# Side-chain substitutions in a minibinder against TusC

A methionine on one of the target's helices, with a histidine one turn before it and another methionine one turn after, marked the middle of the site. Neighbouring strands added a largely hydrophobic surface. The target was the sulfurtransferase complex subunit TusC from Aliidiomarina, and the binder was a helical miniprotein of 66 residues. All structures and outcomes were computed, and no measurement of affinity supports these predictions.

Target sequence: MITFIFSERPNHPTARHGLDMLLMAISLEQDASALYVGDGVWQLVEPVDGLDPLKKVALLNDVFDFENIFTTEASLINAGLSPKHLHLRVPVRVLSALEVDALINQNSRHTIHFGVDPHHLAGSS

Starting binder: MTRREVLAPIIQLFVILYKENGADTGVSDEEILAMAMRALEYAGIEATEEEVIELYDEIWEEYYNQ

Here is the predicted structure of the unmutated complex.
């Protein structure tokens, strides 16, 4: 399974790049999952106004029936998002810390990070 | 982000696709690299074929020689 990790805010070009690559992988019938963490959780929220560079997130559900769309409670809390008040583009499953560990370390043959990976960048700040 | 940080995850996907599919299905290195070039163009990222090949080989080494 290829796990796509999204950690950038919606207006960062990397957010759109990662979405385009996820959609391509699904269309090529690859076994994929999408994990939204950090600022990436905002990619799942419909914008209030203006341009929507991530409107194609809805295609994951509406066209591809892609159900492996994940986030974490910690990411939602850190973003100040409440499950009760979220207007999400697609159904999203909130993973526990154990489920995230299993996803990354047991079920993913590959992980691709669309965003800054603090563990991968030496001297990042 | 650096240019490498922008290109790397996109190119990494095509390294993975070749590893999981290309070697057994007869898809060539050239075909996979051509797909990577088209994906970068679609994303609006300018890159030379040499630049993509160099980064592809670096990512391949990182995943296969470790």
């Amino acid at each position: 399974m290829i796990t796509f990790i999204f950690s950038e805010r919606p207006n960062h070009p990397t957010a759109r790049h990662g979405l385009d690559m996820l959609l391509m992988a699904i269309s090529l019938e690859q076994d994929a999952s999408a994990l939204y963490v950090g600022d990436g959780v905002w990619q799942l929220v419909e914008p209030v106004d203006g341009l929507d560079p991530l409107k194609k997130v809805a295609l994951l559900n509406d066209v591809f029936d892609f159900e492996n769309i994940f986030t974490t409670e910690a990411s939602l809390i850190n973003a100040g998002l409440s499950p009760k008040h979220l207007h999400l583009r697609v159904p999203v499953r909130v993973l526990s810390a154990l489920e995230v560990d299993a996803l990354i370390n047991q079920n993913s043959r590959h992980t691709i990070h669309f965003g800054v990976d603090p563990h991968h960048l030496a001297g990042s700040s | 982000m650096t240019r490498r940080e922008v290109l790397a995850p996109i190119i990494q996907l095509f390294v993975i696709l070749y590893k999981e599919n290309g070697a057994d299905t007869g898809v060539s290195d050239e075909e996979i690299l051509a797909m990577a070039m088209r994906a970068l163009e679609y994303a609006g990222i300018e890159a030379t074929e040499e630049e993509v090949i160099e980064l592809y080989d670096e990512i391949w080494e990182e995943y296969y020689n470790q």

In the starting model, the binder's first helix presented Ile10, Leu13 and Phe14 to the target's Met21 and Met24, while Gln12, Ile16 and Glu20 reached the strands and an adjoining loop. Its second helix lay near the target's Arg16, His17 and Asp20. Each round altered the best design so far, called the template, and was compared with it. Substitutions always refer to the binder.

## 1. L13E and A39M

The pair L13E and A39M ranked far worse, and the starting design remained the template. Leu13 had packed against the target's Met21, Met24 and Ile112, and Ala39 against Met21, but the variant could not be placed reliably on the target. A carboxylate among nonpolar side chains is costly, although crowding by the larger residue at 39 may also have contributed.

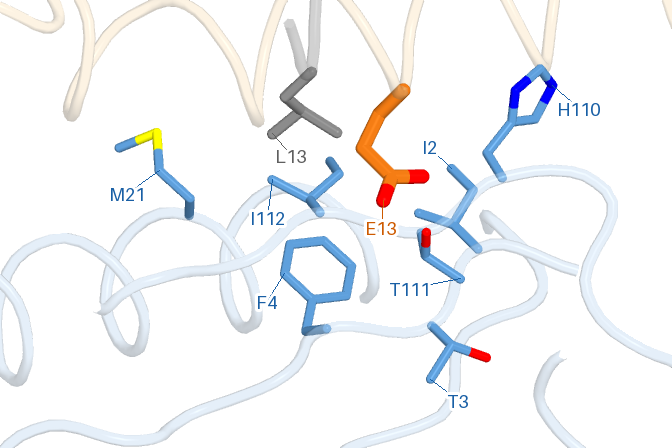
L13E, with the variant laid onto the earlier pose near the target's Phe4, Met21 and Ile112; old side chain gray, new one orange, target residues blue. Throughout, dashed lines are the polar contacts of just the one model drawn; the discussion ignores those that don't recur across predictions.

## 2. I10L

I10L ranked better and became the template. Ile10 had touched the target's His17 and Met21, whereas leucine kept only Met21, and the pose shifted. The binder's Val27 reached target Leu28 and its Met35 reached target Met24. Its Ala39 moved from Met21 to His17, and its Tyr42 gave up packing on target Asp20 and a hydrogen bond to target Lys56. Moving the side-chain branch away from the backbone may have let the helices settle more favorably.

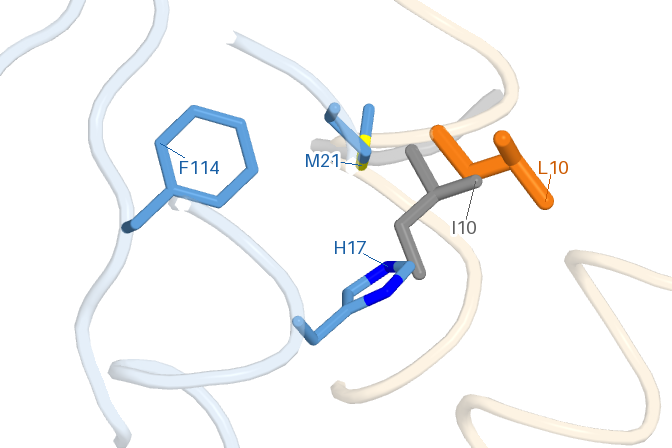
I10L beside the target's His17, Met21 and Phe114.

## 3. E5V and L17V

With E5V and L17V, the design ranked worse. Position 5 had no lasting contact in either form, and Val17 still met the target's Gln30, as leucine had. The binder's Leu13 gained target Ala25, while its Met1 lost target Thr14. Valine suits a helix less well than either original residue, a possible cost at both positions.

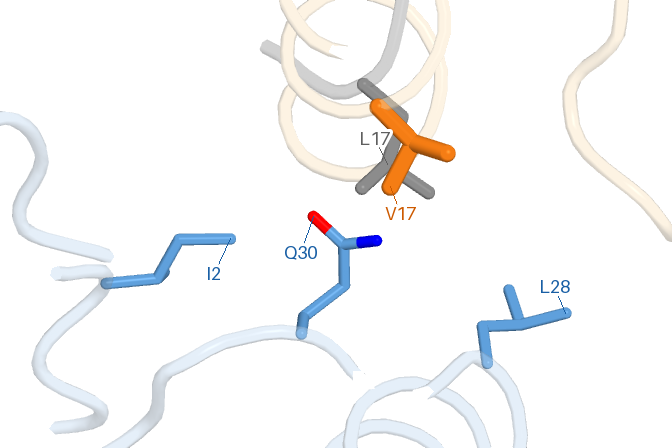
L17V near the target's Ile2, Leu28 and Gln30.

## 4. E20G

E20G gave a far worse ranking. The glutamate had formed a salt bridge with the target's Arg109 and a hydrogen bond with His110, and glycine kept neither. The binder's Val27 also left target Leu28, and its Tyr42 lost a hydrogen bond to target Asp20. The substitution probably removed a polar anchor while also loosening the helix.

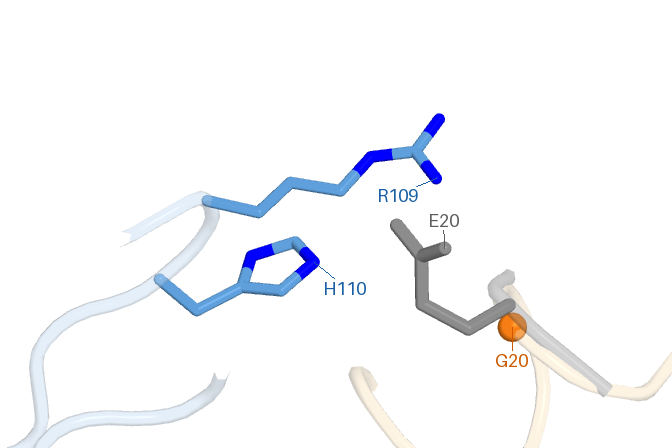
E20G opposite the target's Arg109 and His110.

## 5. Y42K

The Y42K variant ranked worse than the template. Tyrosine had packed on the target's Arg16 and His17 and hydrogen-bonded to Asp20. Lysine formed a salt bridge with that aspartate but lost the packing, suggesting that an ion pair could not replace the ring's broad surface.

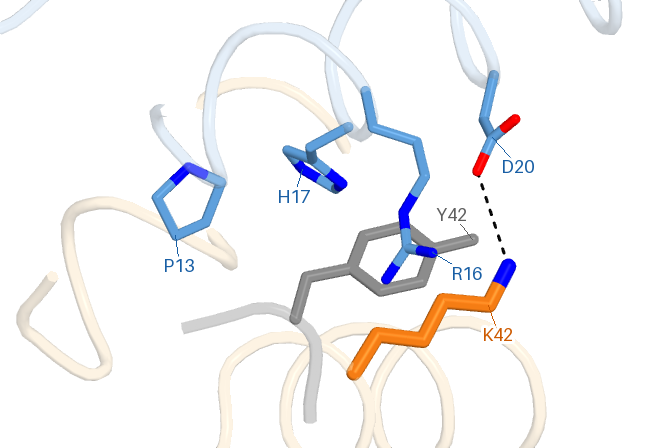
Y42K among the target's Pro13, Arg16, His17 and Asp20.

## 6. I16M

I16M also ranked worse. Isoleucine had rested on the target's Ile2, His110 and Ile112, and methionine no longer reached Ile2. The compact, branched side chain apparently fitted these strands better than a long, flexible one.

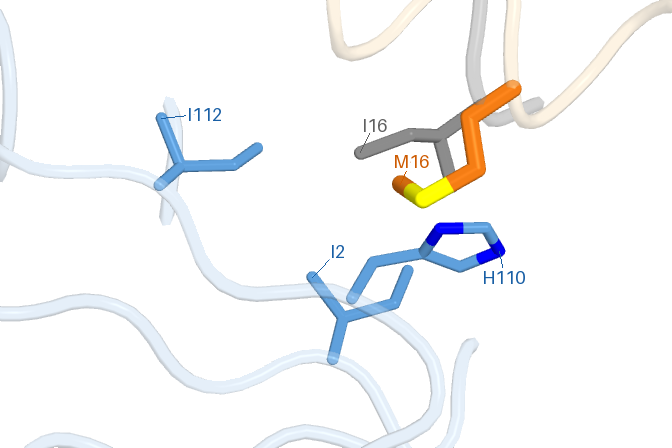
I16M against the target's Ile2, His110 and Ile112.

## 7. F14M and E41D

Together, F14M and E41D ranked better, and both were carried forward. Met14 packed on the target's Met24, as phenylalanine had, and position 41 stayed clear of the interface. Elsewhere, the binder's Val6 gained a backbone hydrogen bond to target His17, its Pro9 reached target Met21, and its Val27 reached target Met24. A more pliable residue at 14 may have allowed closer seating, but neither substitution was tested alone.

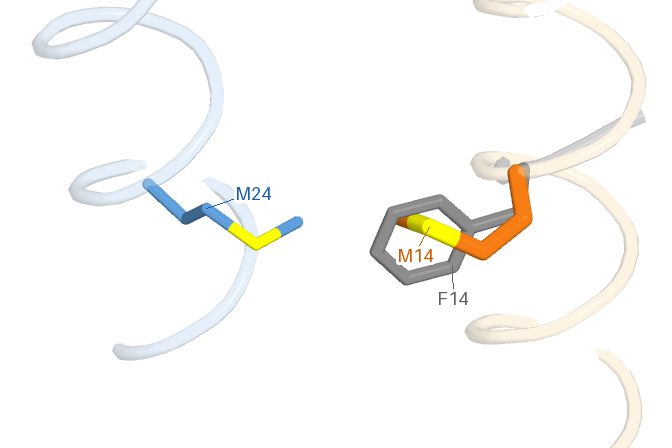
F14M beside the target's Met24.

## 8. L10I

Restoring isoleucine through L10I made the ranking far worse. Both isomers packed on the target's Met21, but the binder lost the Val6 bond to target His17, the Pro9 contact with Met21 and the packing of Met35 on target Asp20. As in round 2, branching next to the backbone seemed to affect how the surrounding residues sat.

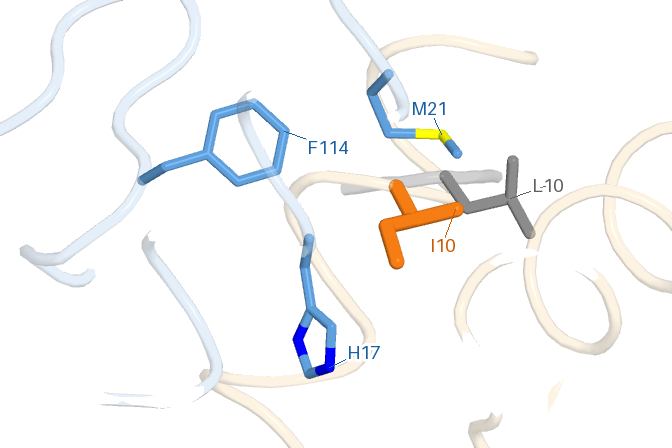
L10I near the target's His17, Met21 and Phe114.

## 9. L13F and M35N

The combination of L13F and M35N ranked far worse. Phe13 retained the target's Phe4, Met24 and Ile112 but exchanged Met21 for Ala25. Met35 had covered the target's Asp20, Met21 and Met24, whereas asparagine only grazed the methionines. Despite new peripheral contacts, the binder's Pro9 and Met14 lost their packing on those methionines, and its Arg38 lost a salt bridge to target Asp20. Either added bulk at 13 or a short, polar residue at 35 could have disturbed the centre.

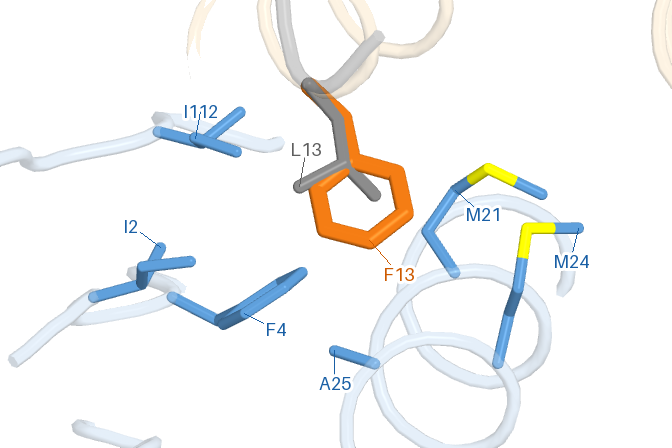
L13F surrounded by the target's Phe4, Met21, Met24, Ala25 and Ile112.

## 10. V27I

V27I left the ranking essentially unchanged, and valine was retained. This binder loop residue had touched the target's Met24 and Leu28, while isoleucine touched only Met24. The Leu28 contact therefore appeared to matter little.

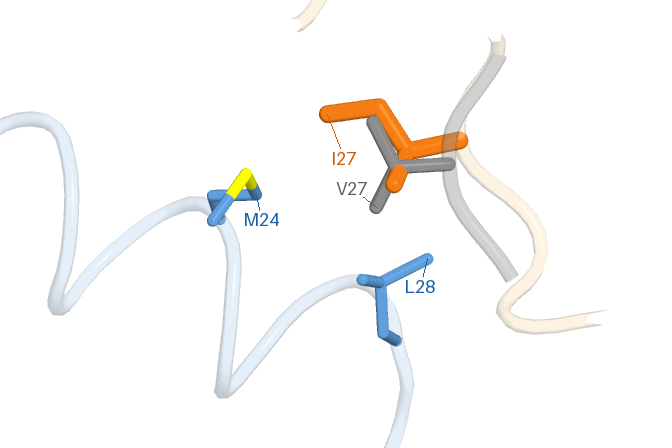
V27I next to the target's Met24 and Leu28.

## 11. L10F

A far worse ranking followed L10F. Phenylalanine added the target's His17 to the existing Met21 contact, but the binder's Val6, Pro9 and Val27 lost their respective contacts with target His17, Met21 and Met24. The rigid ring may have held its neighbours away from the target helix.

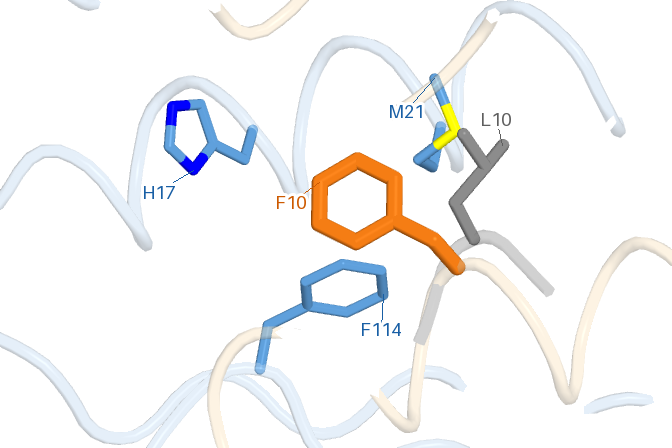
L10F facing the target's His17, Met21 and Phe114.

## 12. P9Q

P9Q ranked far worse. Proline had packed on the target's Met21 and Phe114, and glutamine kept only Phe114. The binder's Glu20 gained packing on target His110, but its Met1 left target Thr14, its Leu13 left target Ile112, and its Gln12 no longer bonded to the backbone of target Thr111. Proline's compact, nonpolar ring may have helped align the first helix along the strand.

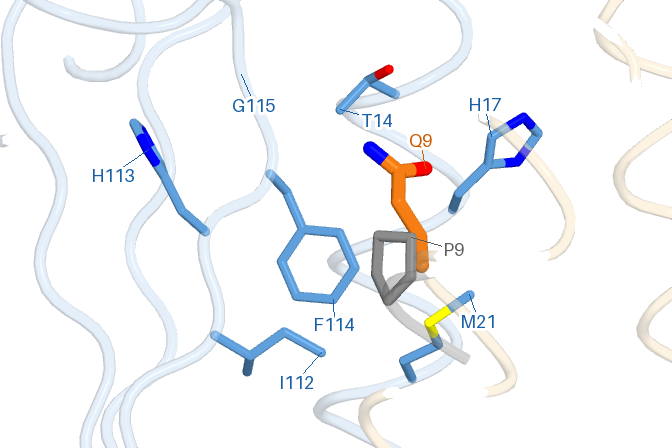
P9Q near the target's His17, Met21, Ile112 and Phe114.

## 13. M14T and A43V

The design carrying M14T and A43V ranked far worse. Thr14 lost hold of the target's Met24. Ala43 had touched target Pro13, whereas valine packed on His17 and made a backbone hydrogen bond to Arg16 in a shifted pose. New contacts formed around the target's Phe114, Gly115 and His110, but those gained in round 7 disappeared. Lost reach at 14 and extra bulk at 43 were both plausible causes.

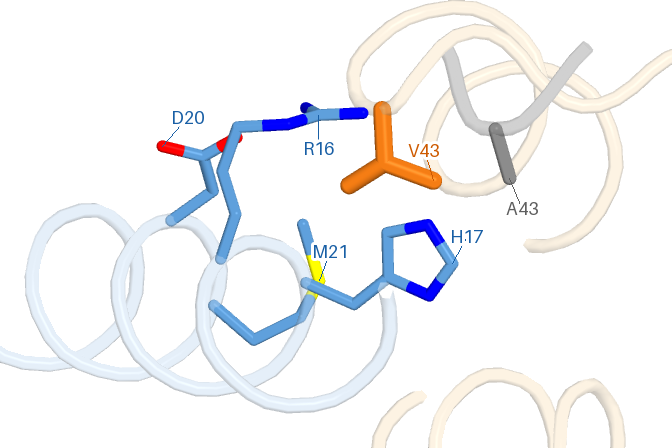
A43V near the target's Arg16, His17, Asp20 and Met21, with the old binder laid onto the new pose.

## 14. P9E

P9E likewise ranked far worse. Glutamate kept the target's Phe114 but traded Met21 for His17. The binder's Glu20 again gained packing on target His110, while its Met1 and Met35 left target Thr14 and Asp20, respectively. Both replacements for proline were longer and polar, and both lost Met21, so charge alone was an unlikely explanation.

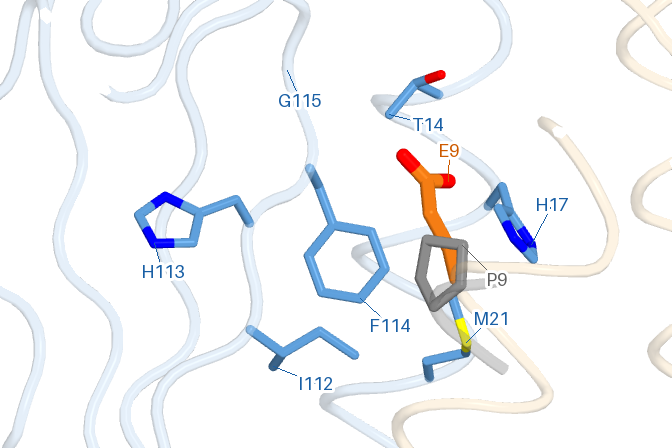
P9E near the target's His17, Met21, Ile112 and Phe114.

## 15. A8S and A34D

With A8S and A34D, the ranking stayed about level, and neither was adopted. Neither position engaged the target consistently, before or after. The backbone hydrogen bond from the binder's Val6 to target His17 disappeared, which suggested that it was dispensable.

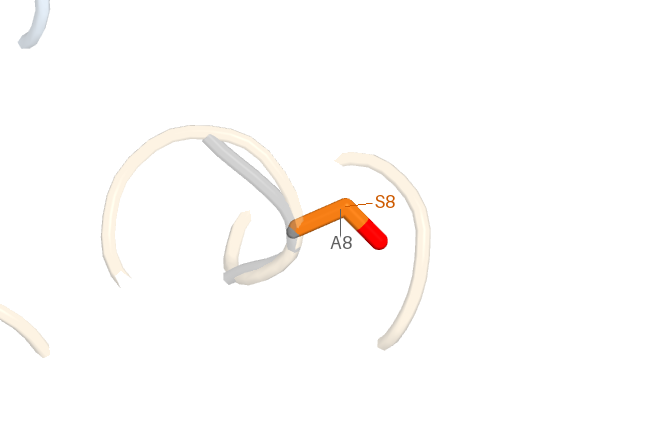
A8S, with no target residue close enough to be drawn.

## 16. L10M

L10M ranked better and supplied the new template. Methionine kept leucine's contact with the target's Met21 and extended to His17. The binder's Pro9 left Met21, and its Met35 and Arg38 let go of target Asp20, so these contacts were apparently not essential. An unbranched, flexible chain may have spanned His17 and Met21 without the crowding inferred for phenylalanine.

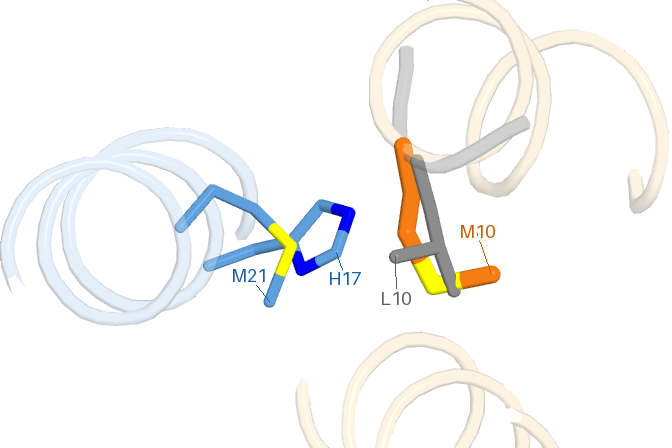
L10M beside the target's His17 and Met21.

## 17. L17Q and V27Y

Pairing L17Q with V27Y produced a far worse ranking. Leu17 had packed on the target's Met24 and Gln30, and glutamine kept only Gln30. Tyr27 pressed on target Met24 and Leu28, which valine had only brushed in this template. Lost hydrophobic cover at 17 or an oversized ring at 27 could have been responsible.

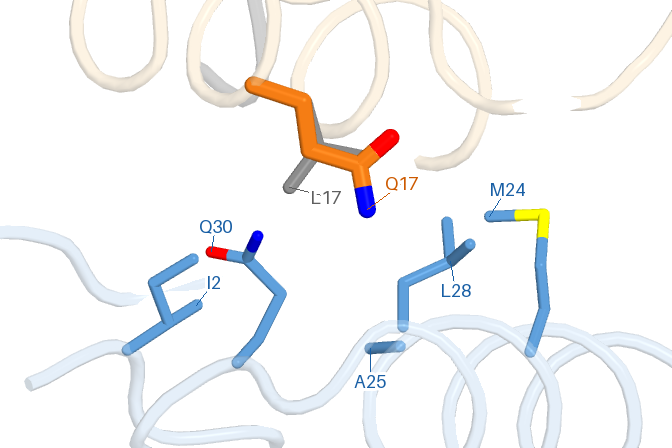
L17Q near the target's Met24, Leu28 and Gln30.

## 18. M10T

M10T ranked worse. Threonine still touched the target's Met21 but replaced packing on His17 with a hydrogen bond, and the binder's Met1 lost target His12. The new bond apparently did not compensate for a shorter side chain that, like isoleucine, branched next to the backbone.

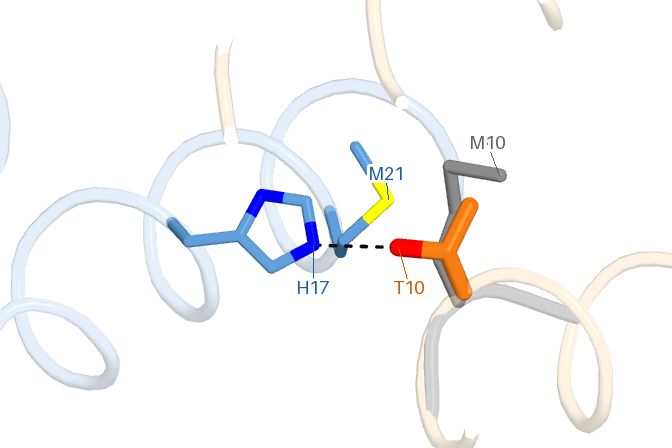
M10T beside the target's His17 and Met21.

## 19. E20D and Y42H

The substitutions E20D and Y42H together ranked worse, leaving the template in place. Aspartate preserved the salt bridge to the target's Arg109 and the hydrogen bond to His110, but not the packing on Arg109. Histidine kept only target Arg16, losing tyrosine's packing on Pro13 and His17 and its hydrogen bond to Asp20. Both smaller residues gave up contact, and their effects could not be separated.

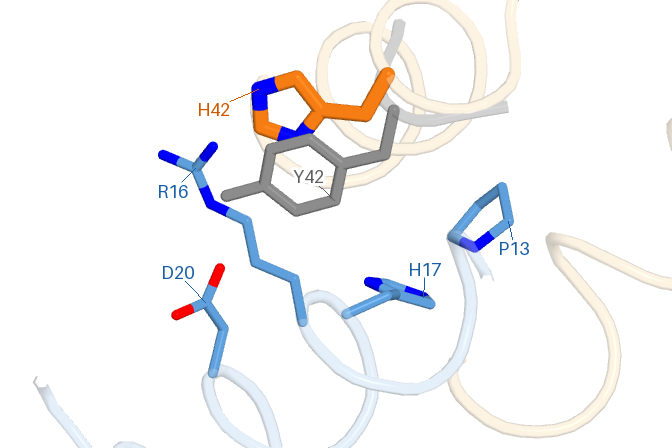
Y42H among the target's Pro13, Arg16, His17 and Asp20.

## The resulting design and the demands of the site

The best design came from round 16. It differed from the start by I10M, F14M and E41D, ranked far better, and had a confidently predicted interface.

Final binder: MTRREVLAPMIQLMVILYKENGADTGVSDEEILAMAMRALDYAGIEATEEEVIELYDEIWEEYYNQ

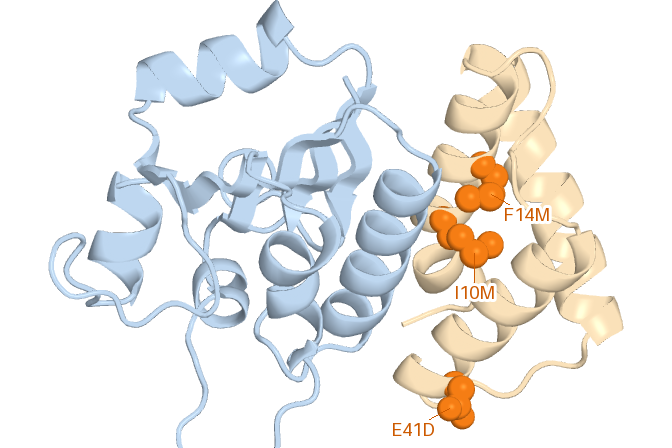
The final complex, with the target pale blue, the binder pale orange and the side chains that differ from the start as orange spheres.

The predictions favored pliable hydrophobic cover over the target's His17, Met21 and Met24. At binder position 10, methionine did best, followed by leucine, while an aromatic ring or branching next to the backbone was unfavorable. The binder's Leu13, Met14, Leu17 and Met35 completed this cover, although they were varied only in pairs of substitutions. Along the target's strands, the models preferred proline at binder position 9, against Phe114, and isoleucine at 16, against Ile2, His110 and Ile112. The binder's Gln12 bonded to the backbone of target Thr111 but was never varied.

At the margins, the predictions favored glutamate at binder position 20, facing the target's Arg109 and His110, and tyrosine at 42, lying over Pro13, Arg16 and His17 while bonding to Asp20. Binder positions 8, 27 and 34 tolerated modest changes. The computed rankings argued against polar or bulky rigid side chains in the hydrophobic centre, against removing the acidic anchor, and against exchanging broad packing for a lone hydrogen bond or salt bridge.